The target was the bacterial 3-deoxy-D-manno-octulosonate 8-phosphate phosphatase KdsC: MATVVTNFSARLLLRAQGIRVVFFDVDGVLTDGSLYFTDQGEAIKRFNTLDGHGLKLLQRVGIVPAVITGRDSKPLRLRLAALGIEHVHYGTEDKRPAAEQTLKALGLTWNQAAGMGDDWPDLSVMQRCALACAPCNAHAEVKTIAHYITGARGGEGAVREFCDVLLTASGRYEALLQEHR

The starting design was a 72-residue minibinder: QIYRELRSYLASPEDFAAFARAQAEFFREAREKGDVSGQLERRRRELLRAVEEAAREEGSEELREFLRRVRR

Computed backbone of the complex, before any changes:
């Protein structure tokens, strides 16, 4: 859901202000959590176009989207490549080491990181981040540790909503919006 | 308490002091670019409240000096 610039609380925005990397899960975050299988494996993933645009805008302002996922599929690889997302770890549920590797590669610390997840494998990263976000349809345990719970569901704009928080906090939201008018 | 909320993910009062300095630099840079929005001012006030609480709770002269500088 789109929000006006003043709609986010000052405490949320202060917490978000220093974020330079965001760790995203895929299923249940960029998607609604559904998996579409054939006898050839996972054949289809459904992504949201608002999320894609939000992720491109984050990159424009120097906030690095990073993906850590327990799955690996051709549709996912194609989608992330189309979005220009370079920091990806496929096929791992042990997400902390992947996140630490990414932080080291970027020269960043946990105090500059946000995490967005929906299920128990995401807790290790989310708990260490300066800002943890969960879609409204995330597992209850994940929501208890989130600093922000989106109004939108995973796969239905939750990632875009969180991107809007980060863009607002960075001071770039209004200028980016004006470019599209 | 805003200080305790912001400190919950930081390892120490020293980490909070570094956080506060980085945030103050962000506000300074935004002002230099002419960004004086009400939202940004509300964020600045929340930071100042957090630093006031931290200075009182930790007894830190560093944070008291920080407050004197940024309240100007």
């Amino acid at each position: 859901m789109a929000t006006v610039v003043t709609n986010f609380s000052a405490r949320l925005l202060l917490r978000a202000q220093g974020i330079r990397v965001v760790f995203f899960d895929v299923d249940g975050v960029l998607t609604d959590g559904s998996l579409y299988f054939t006898d050839q494996g996972e054949a289809i993933k459904r992504f949201n176009t608002l999320d894609g645009h939000g992720l491109k805008l984050l990159q424009r302002v120097g906030i690095v989207p990073a993906v850590i996922t327990g799955r690996d599929s051709k549709p996912l690889r194609l989608r992330l490549a189309a979005l220009g997302i370079e920091h990806v770890h496929y096929g791992t549920e042990d997400k902390r080491p992947a996140a630490e590797q990414t932080l080291k590669a970027l020269g960043l610390t946990w105090n500059q990181a946000a995490g967005m997840g929906d299920d128990w494998p995401d807790l290790s990263v989310m708990q260490r981040c300066a800002l943890a976000c969960a879609p409204c349809n995330a597992h209850a345990e994940v929501k208890t540790i989130a600093h922000y719970i989106t109004g939108a569901r995973g796969g239905e704009g939750a990632v875009r909503e969180f991107c809007d928080v980060l863009l607002t906090a960075s001071g770039r939201y209004e200028a980016l919006l004006q470019e599209h008018r | 308490q805003i200080y305790r909320e912001l400190r919950s993910y930081l390892a120490s009062p020293e980490d909070f002091a570094a956080f506060a300095r980085a945030q103050a630099e962000f506000f300074r840079e935004a002002r230099e670019k002419g960004d004086v929005s009400g939202q940004l001012e509300r964020r600045r006030r929340e930071l100042l409240r957090a630093v006031e609480e931290a200075a009182r709770e930790e007894g830190s002269e560093e944070l008291r000096e920080f407050l004197r500088r940024v309240r100007r």

The site spanned two helical stretches of the target and their adjoining loops. One offered the nonpolar A10, L13 and L14, flanked by R11, R15 and the loop residue Q17, while the other included T168, A169 and S170. Binder helix 1 faced the two arginines, helix 2 lay against target L14 and Q17, and helix 3 reached both stretches. All structures and binding outcomes here were computed, not measured. Each candidate was made from the best design so far, its parent, and compared with it.

Q23R, D35E and R43M together made predicted binding stronger. On binder helix 3, R43 had hydrogen-bonded to target Q17 and the backbone of T168 and A169. Methionine instead lay against target L13, L14 and Q17, plausibly a better match for the leucines. On helix 2, R23 traded glutamine's hydrogen bond with target Q17 for one to the L14 backbone, while loop residue E35 made no lasting contact. No single substitution could be credited, and all three were carried forward.

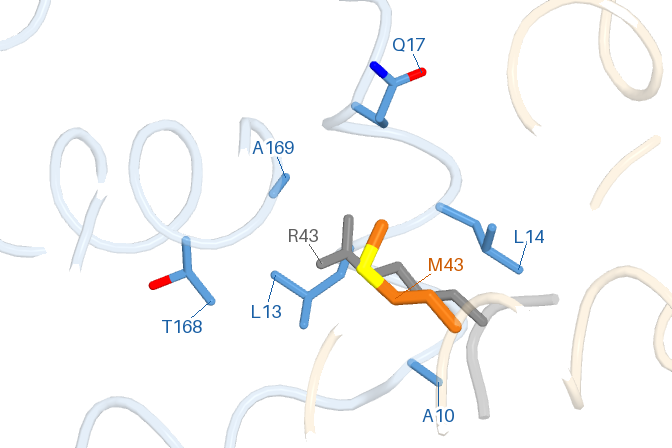
R43M is shown with the old side chain in gray, the new one in orange, and target residues including L13, L14 and Q17 in blue. Dashes in these pictures mark polar contacts in a single prediction; the text counts only contacts that most of the models share.

The candidate with E5Q, S37L and Q39L was a much weaker predicted hit than the parent. It could not be placed reliably on the target, leaving only the old contacts as clues. Binder E5 had formed a salt bridge with target R11, which neutral glutamine cannot do. Binder Q39 had rested on target T168 and S37 had grazed E174, both polar partners that may suit leucine poorly.

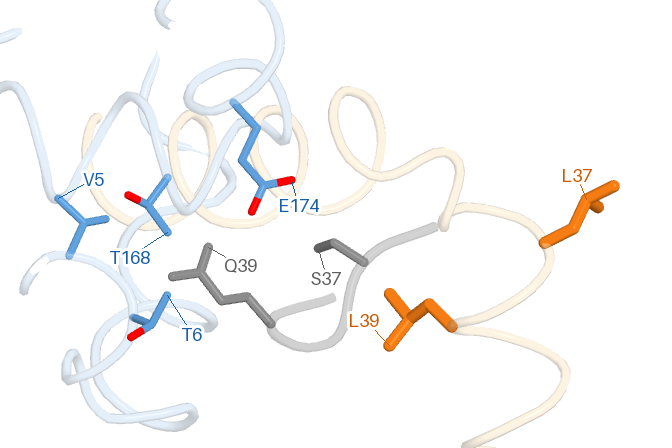
Q39L and S37L are laid onto the parent's pose near target V5, T6, T168 and E174.

Incorporating Y9L, F26L and L40E was predicted to reduce affinity sharply, and no dependable binding arrangement emerged. Two aromatic rings were removed from the binder: Y9 had covered target R15 and A130, and F26 had met Q17 and S170. L40E also put a charge at a position that had skimmed target G171. Either lost packing or the new charge could have been responsible.

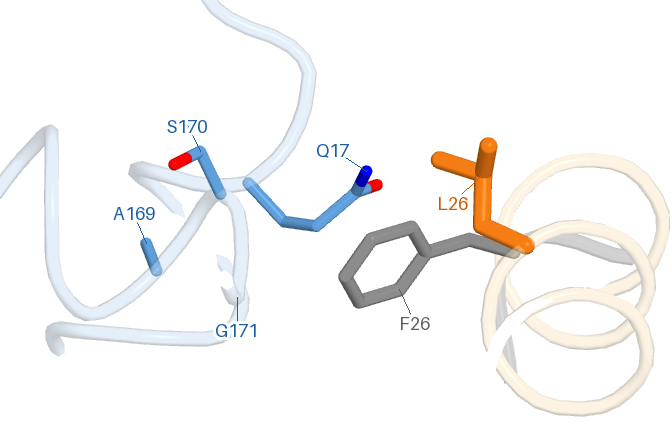
F26L is overlaid on the parent's pose beside target Q17, A169, S170 and G171.

S8Q, F19Y and F27M made modelled binding far weaker, leaving the binder's position uncertain. Both phenylalanines on binder helix 2 had pressed against target L14, whereas S8 had only brushed target R15. Adding a hydroxyl to one ring and replacing the other with a flexible chain may have disturbed the nonpolar cover over that leucine.

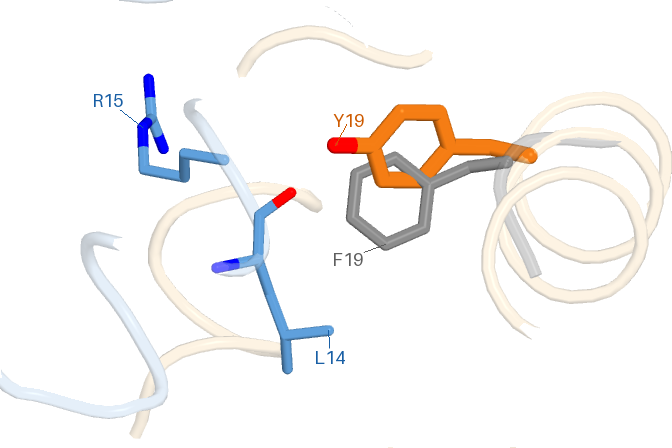
F19Y is superimposed on the parent's pose next to target L14 and R15.

With Y9E, A11G and E46L, the candidate was a much stronger predicted hit than the parent. Binder Y9 had leaned on target R15 and A130, but E9 formed salt bridges with both R11 and R15. On helix 3, position 46 gave up its own bridge to target R11, and the new leucine nestled against A10, L13 and L14. Loop position 11 had no steady contact before or after.

The binder also shifted, bringing F19 and R23 into contact with target R15. A reasonable reading is that charge and nonpolar surface were now better sorted, with acid facing the arginines and leucine facing the leucines, although the contributions were not separated. This candidate became the parent.

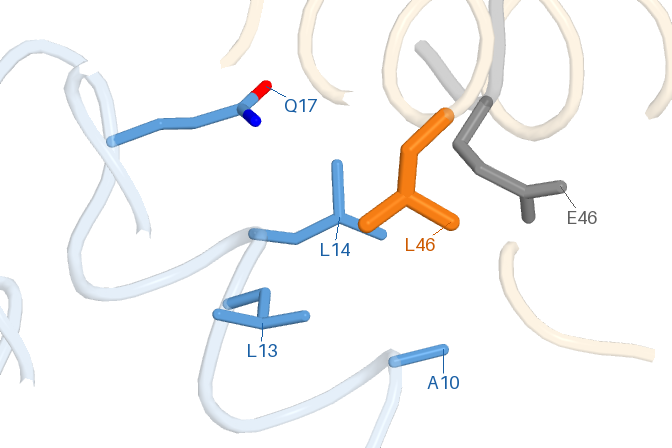
E46L is shown near target A10, L13, L14 and Q17, with the old binder laid onto the new pose.

Introducing L10M, F26H and L46Y greatly reduced expected affinity. In a shifted pose, binder Y46 touched target A10, R11 and L14 but no longer L13, perhaps because tyrosine was too bulky for leucine's place. Binder F26 had spanned target G18, S170 and R172, whereas histidine met only Q17 and G18. Binder position 10 lost its faint contact with target R15, and L6 came away from L14.

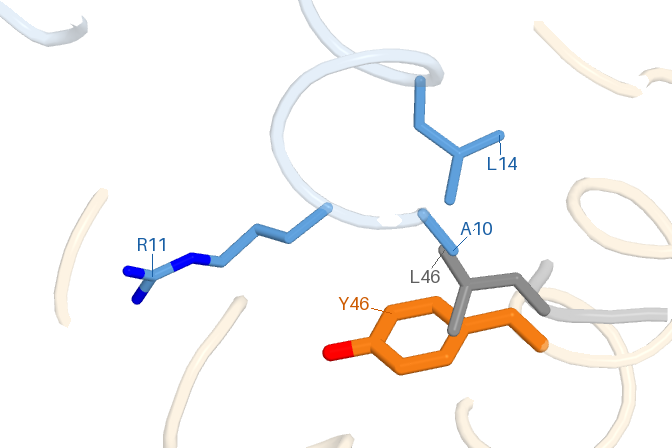
L46Y appears beside target A10, R11 and L14, with the old binder overlaid on the new pose.

E9Y, R23W and M43R made computed binding much weaker, with no trustworthy complex to inspect. Restoring tyrosine at binder position 9 removed the acid that had paired with target R11 and R15. In the parent, binder R23 hydrogen-bonded to the backbone of target L14, R15, Q17 and N111, a network tryptophan is unlikely to reproduce. M43R also returned a charge to a position beside target L13.

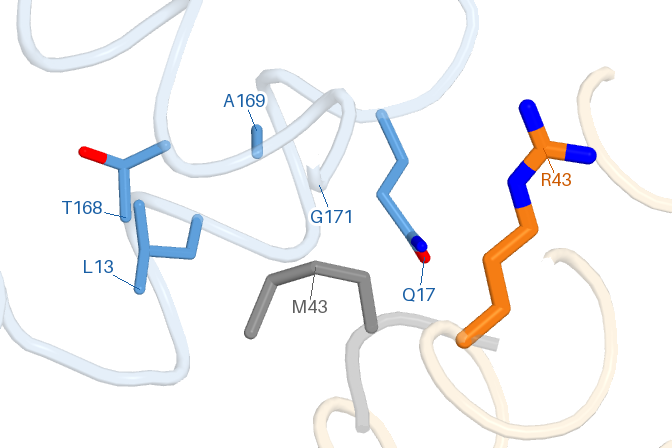
M43R is shown among target L13, Q17, T168, A169 and G171.

The candidate carrying E9Q, M43F and L47R was predicted to be a far weaker hit than the parent, and its placement was unresolved. Glutamine kept the approximate shape of binder E9 without the charge for its salt bridges. On helix 3, a rigid ring replaced the methionine lying against target L13 and A169, and arginine replaced a leucine touching target L14. Each was a plausible mismatch.

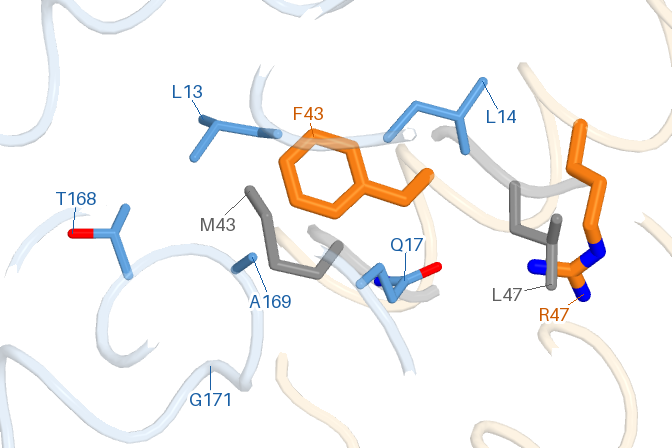
M43F and L47R are drawn with target residues including L13, L14, Q17 and A169.

Incorporating L10E, R23T and L40T cut predicted affinity steeply and yielded no credible bound structure. Threonine was probably too short to reach the target backbone that binder R23 had engaged. The other substitutions made two binder leucines polar: L40, which had sat against target G171, and L10, which had just reached R15.

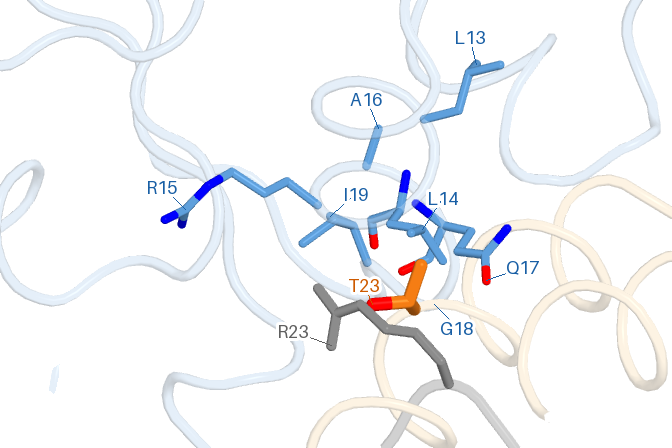
R23T is laid onto the parent's pose alongside target L13 through I19.

I2L, M43R and R44Q made predicted binding far weaker. Binder R43 kept methionine's packing partners, target L13 and A169, and hydrogen-bonded to Q17 and the A169 backbone. Binder position 2 exchanged target A10 for R11, and Q44 merely grazed Q17. Elsewhere, binder L6, F26 and F27 lost contact with target L14, R172 and Q17, respectively, though other contacts formed. These mixed changes did not readily explain so large a drop.

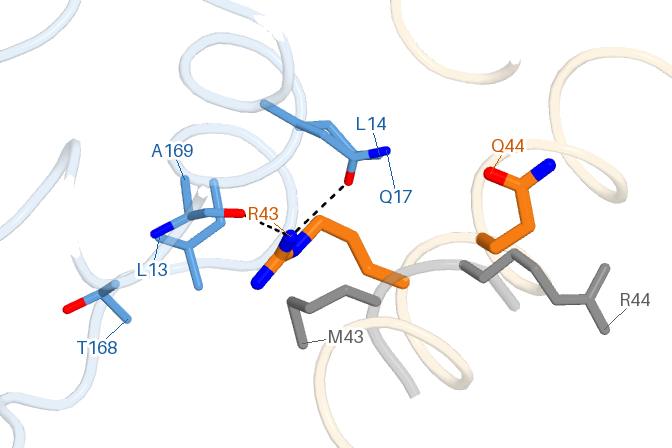
M43R and R44Q are shown near target L13, L14, Q17 and A169, with the old binder placed on the new pose.

With R23W, F27Y and E35L, the candidate was a much weaker computed hit than the parent and had no well-defined position on the target. Besides replacing the hydrogen-bonding R23, it altered the binder ring resting on target Q17. It also removed the charge of binder E35, which had lacked a partner when introduced but formed a salt bridge with target R172 in this parent.

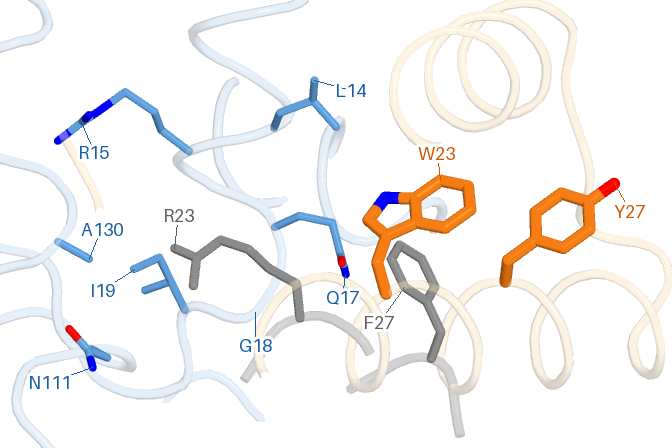
R23W and F27Y are drawn with target residues including L14, R15, Q17 and N111.

Introducing L6Y, F26Q and A30V reduced modelled affinity. Binder Y6 retained leucine's contact with target L14, added R15 and hydrogen-bonded to the R11 backbone. Binder Q26 bonded to the backbone of target G18 but lacked the ring's contacts with S170 and R172, while V30 met G171. As the pose shifted, binder E9 lost its salt bridge with target R11, so the new contacts may not have repaid those given up.

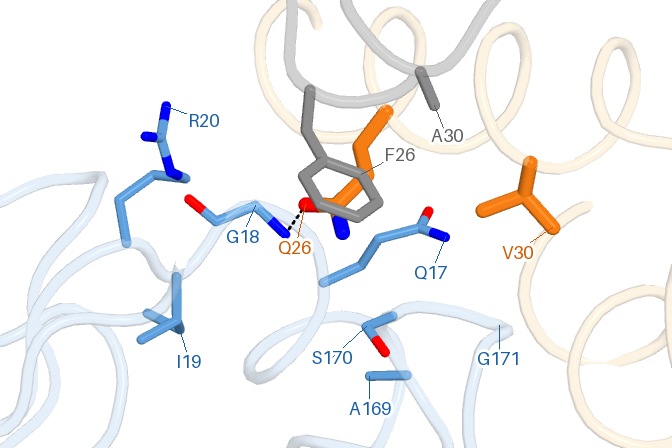
F26Q and A30V appear with target residues including Q17, G18, S170 and G171.

L6I, R42K and A50R made expected binding much weaker. Two of these looked conservative, yet in the shifted complex binder I6 had left target L14 and only skimmed S9, and K42 did not keep arginine's salt bridge with target E174. Side-chain branching and reach may therefore have mattered. Binder R50 gained hydrogen bonds to the backbone of target V5 and F8, apparently without compensating.

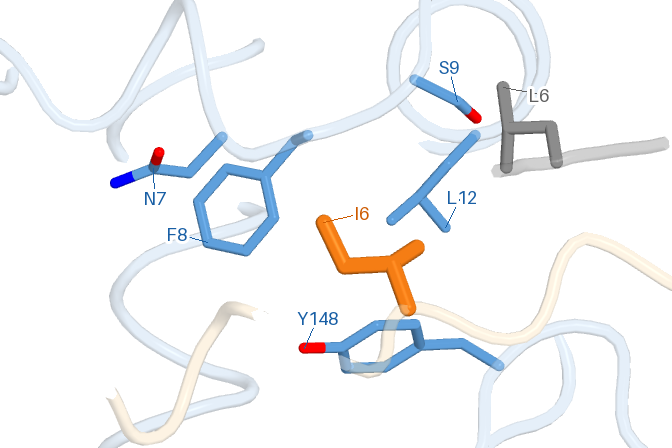
L6I is shown near target N7, F8, S9, L12 and Y148, with the old binder laid onto the new pose.

The candidate with F19L, R23T and F26Q was a far weaker predicted hit than the parent and could not be positioned with confidence. All three substitutions shrank side chains on binder helix 2, where F19 had covered target L14 and R15, R23 had bonded to the backbone around Q17, and F26 had reached from G18 to R172. That helix probably lost much of its hold.

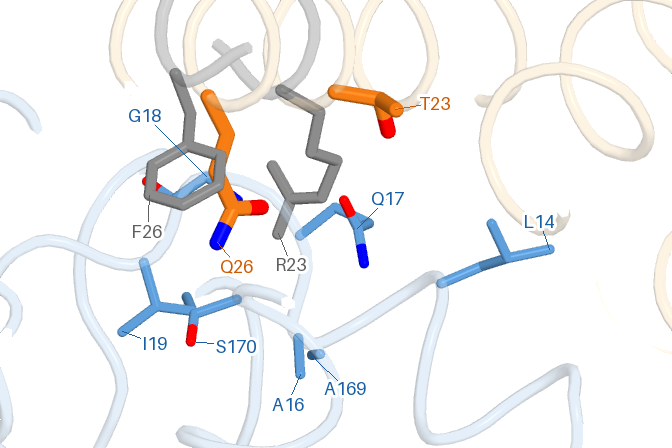
R23T and F26Q are drawn with target residues including L14, Q17, G18 and S170.

Incorporating F19W, R23W and E35H was predicted to lower affinity greatly, again without a reliable complex. Here helix 2 gained bulk, which may have crowded the region around target L14 and R15 while sacrificing the hydrogen bonds of binder R23. Histidine also could not supply the negative charge that binder E35 had offered target R172.

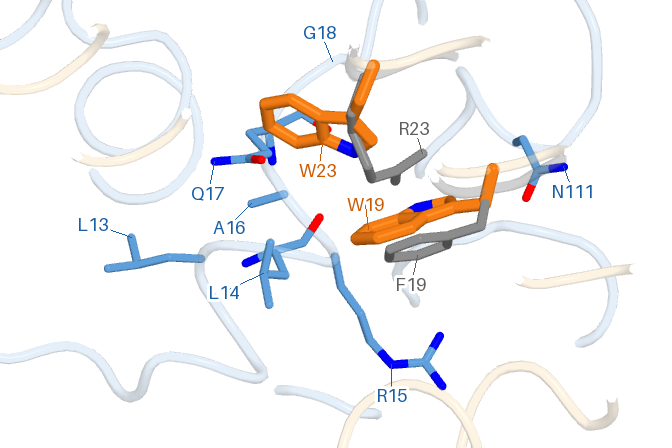
R23W and F19W are overlaid on the parent's pose near target L14, R15, Q17 and N111.

The best design overall carried Y9E, A11G, Q23R, D35E, R43M and E46L, and was predicted to bind far better than the start, with a confidently modelled interface: QIYRELRSELGSPEDFAAFARARAEFFREAREKGEVSGQLERMRRLLLRAVEEAAREEGSEELREFLRRVRR

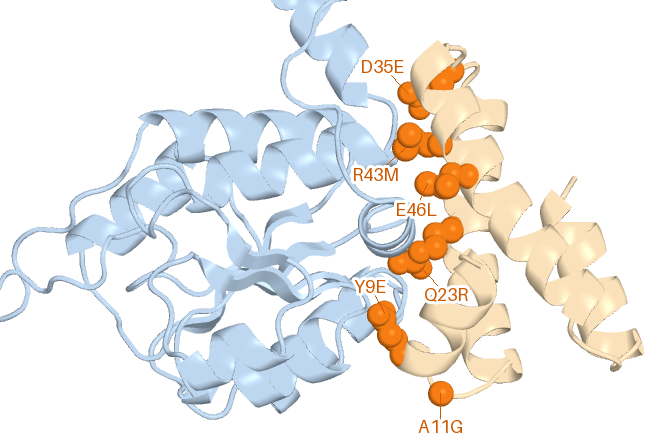
The whole final complex is shown with the target in pale blue, the binder in pale orange, and side chains that differ from the start as orange spheres.

For this target, the predictions favor a nonpolar center bordered by matched charges. Target A10, L13 and L14 were covered by binder I2, L6, F19, M43, L46 and L47, with F26 and F27 extending the packing to the loop at target Q17 and G18. Around this center, they favor acids at binder positions 5 and 9 for target R11 and R15, at 29 for R20 and at 35 for R172, plus arginine at 42 for E174. Long hydrogen-bonding side chains, binder R23 and Q39, engaged the target's backbone.

The predictions disfavor removing those charges, replacing binder R23 with tryptophan or threonine, giving up the phenylalanines of helix 2, or putting charged or aromatic residues at binder positions 43 and 46. Because substitutions always came in groups, and some contacts were never varied, these preferences are inferences. Extra hydrogen bonds did not by themselves signal improvement, and the favored design kept its nonpolar packing and its salt bridges together.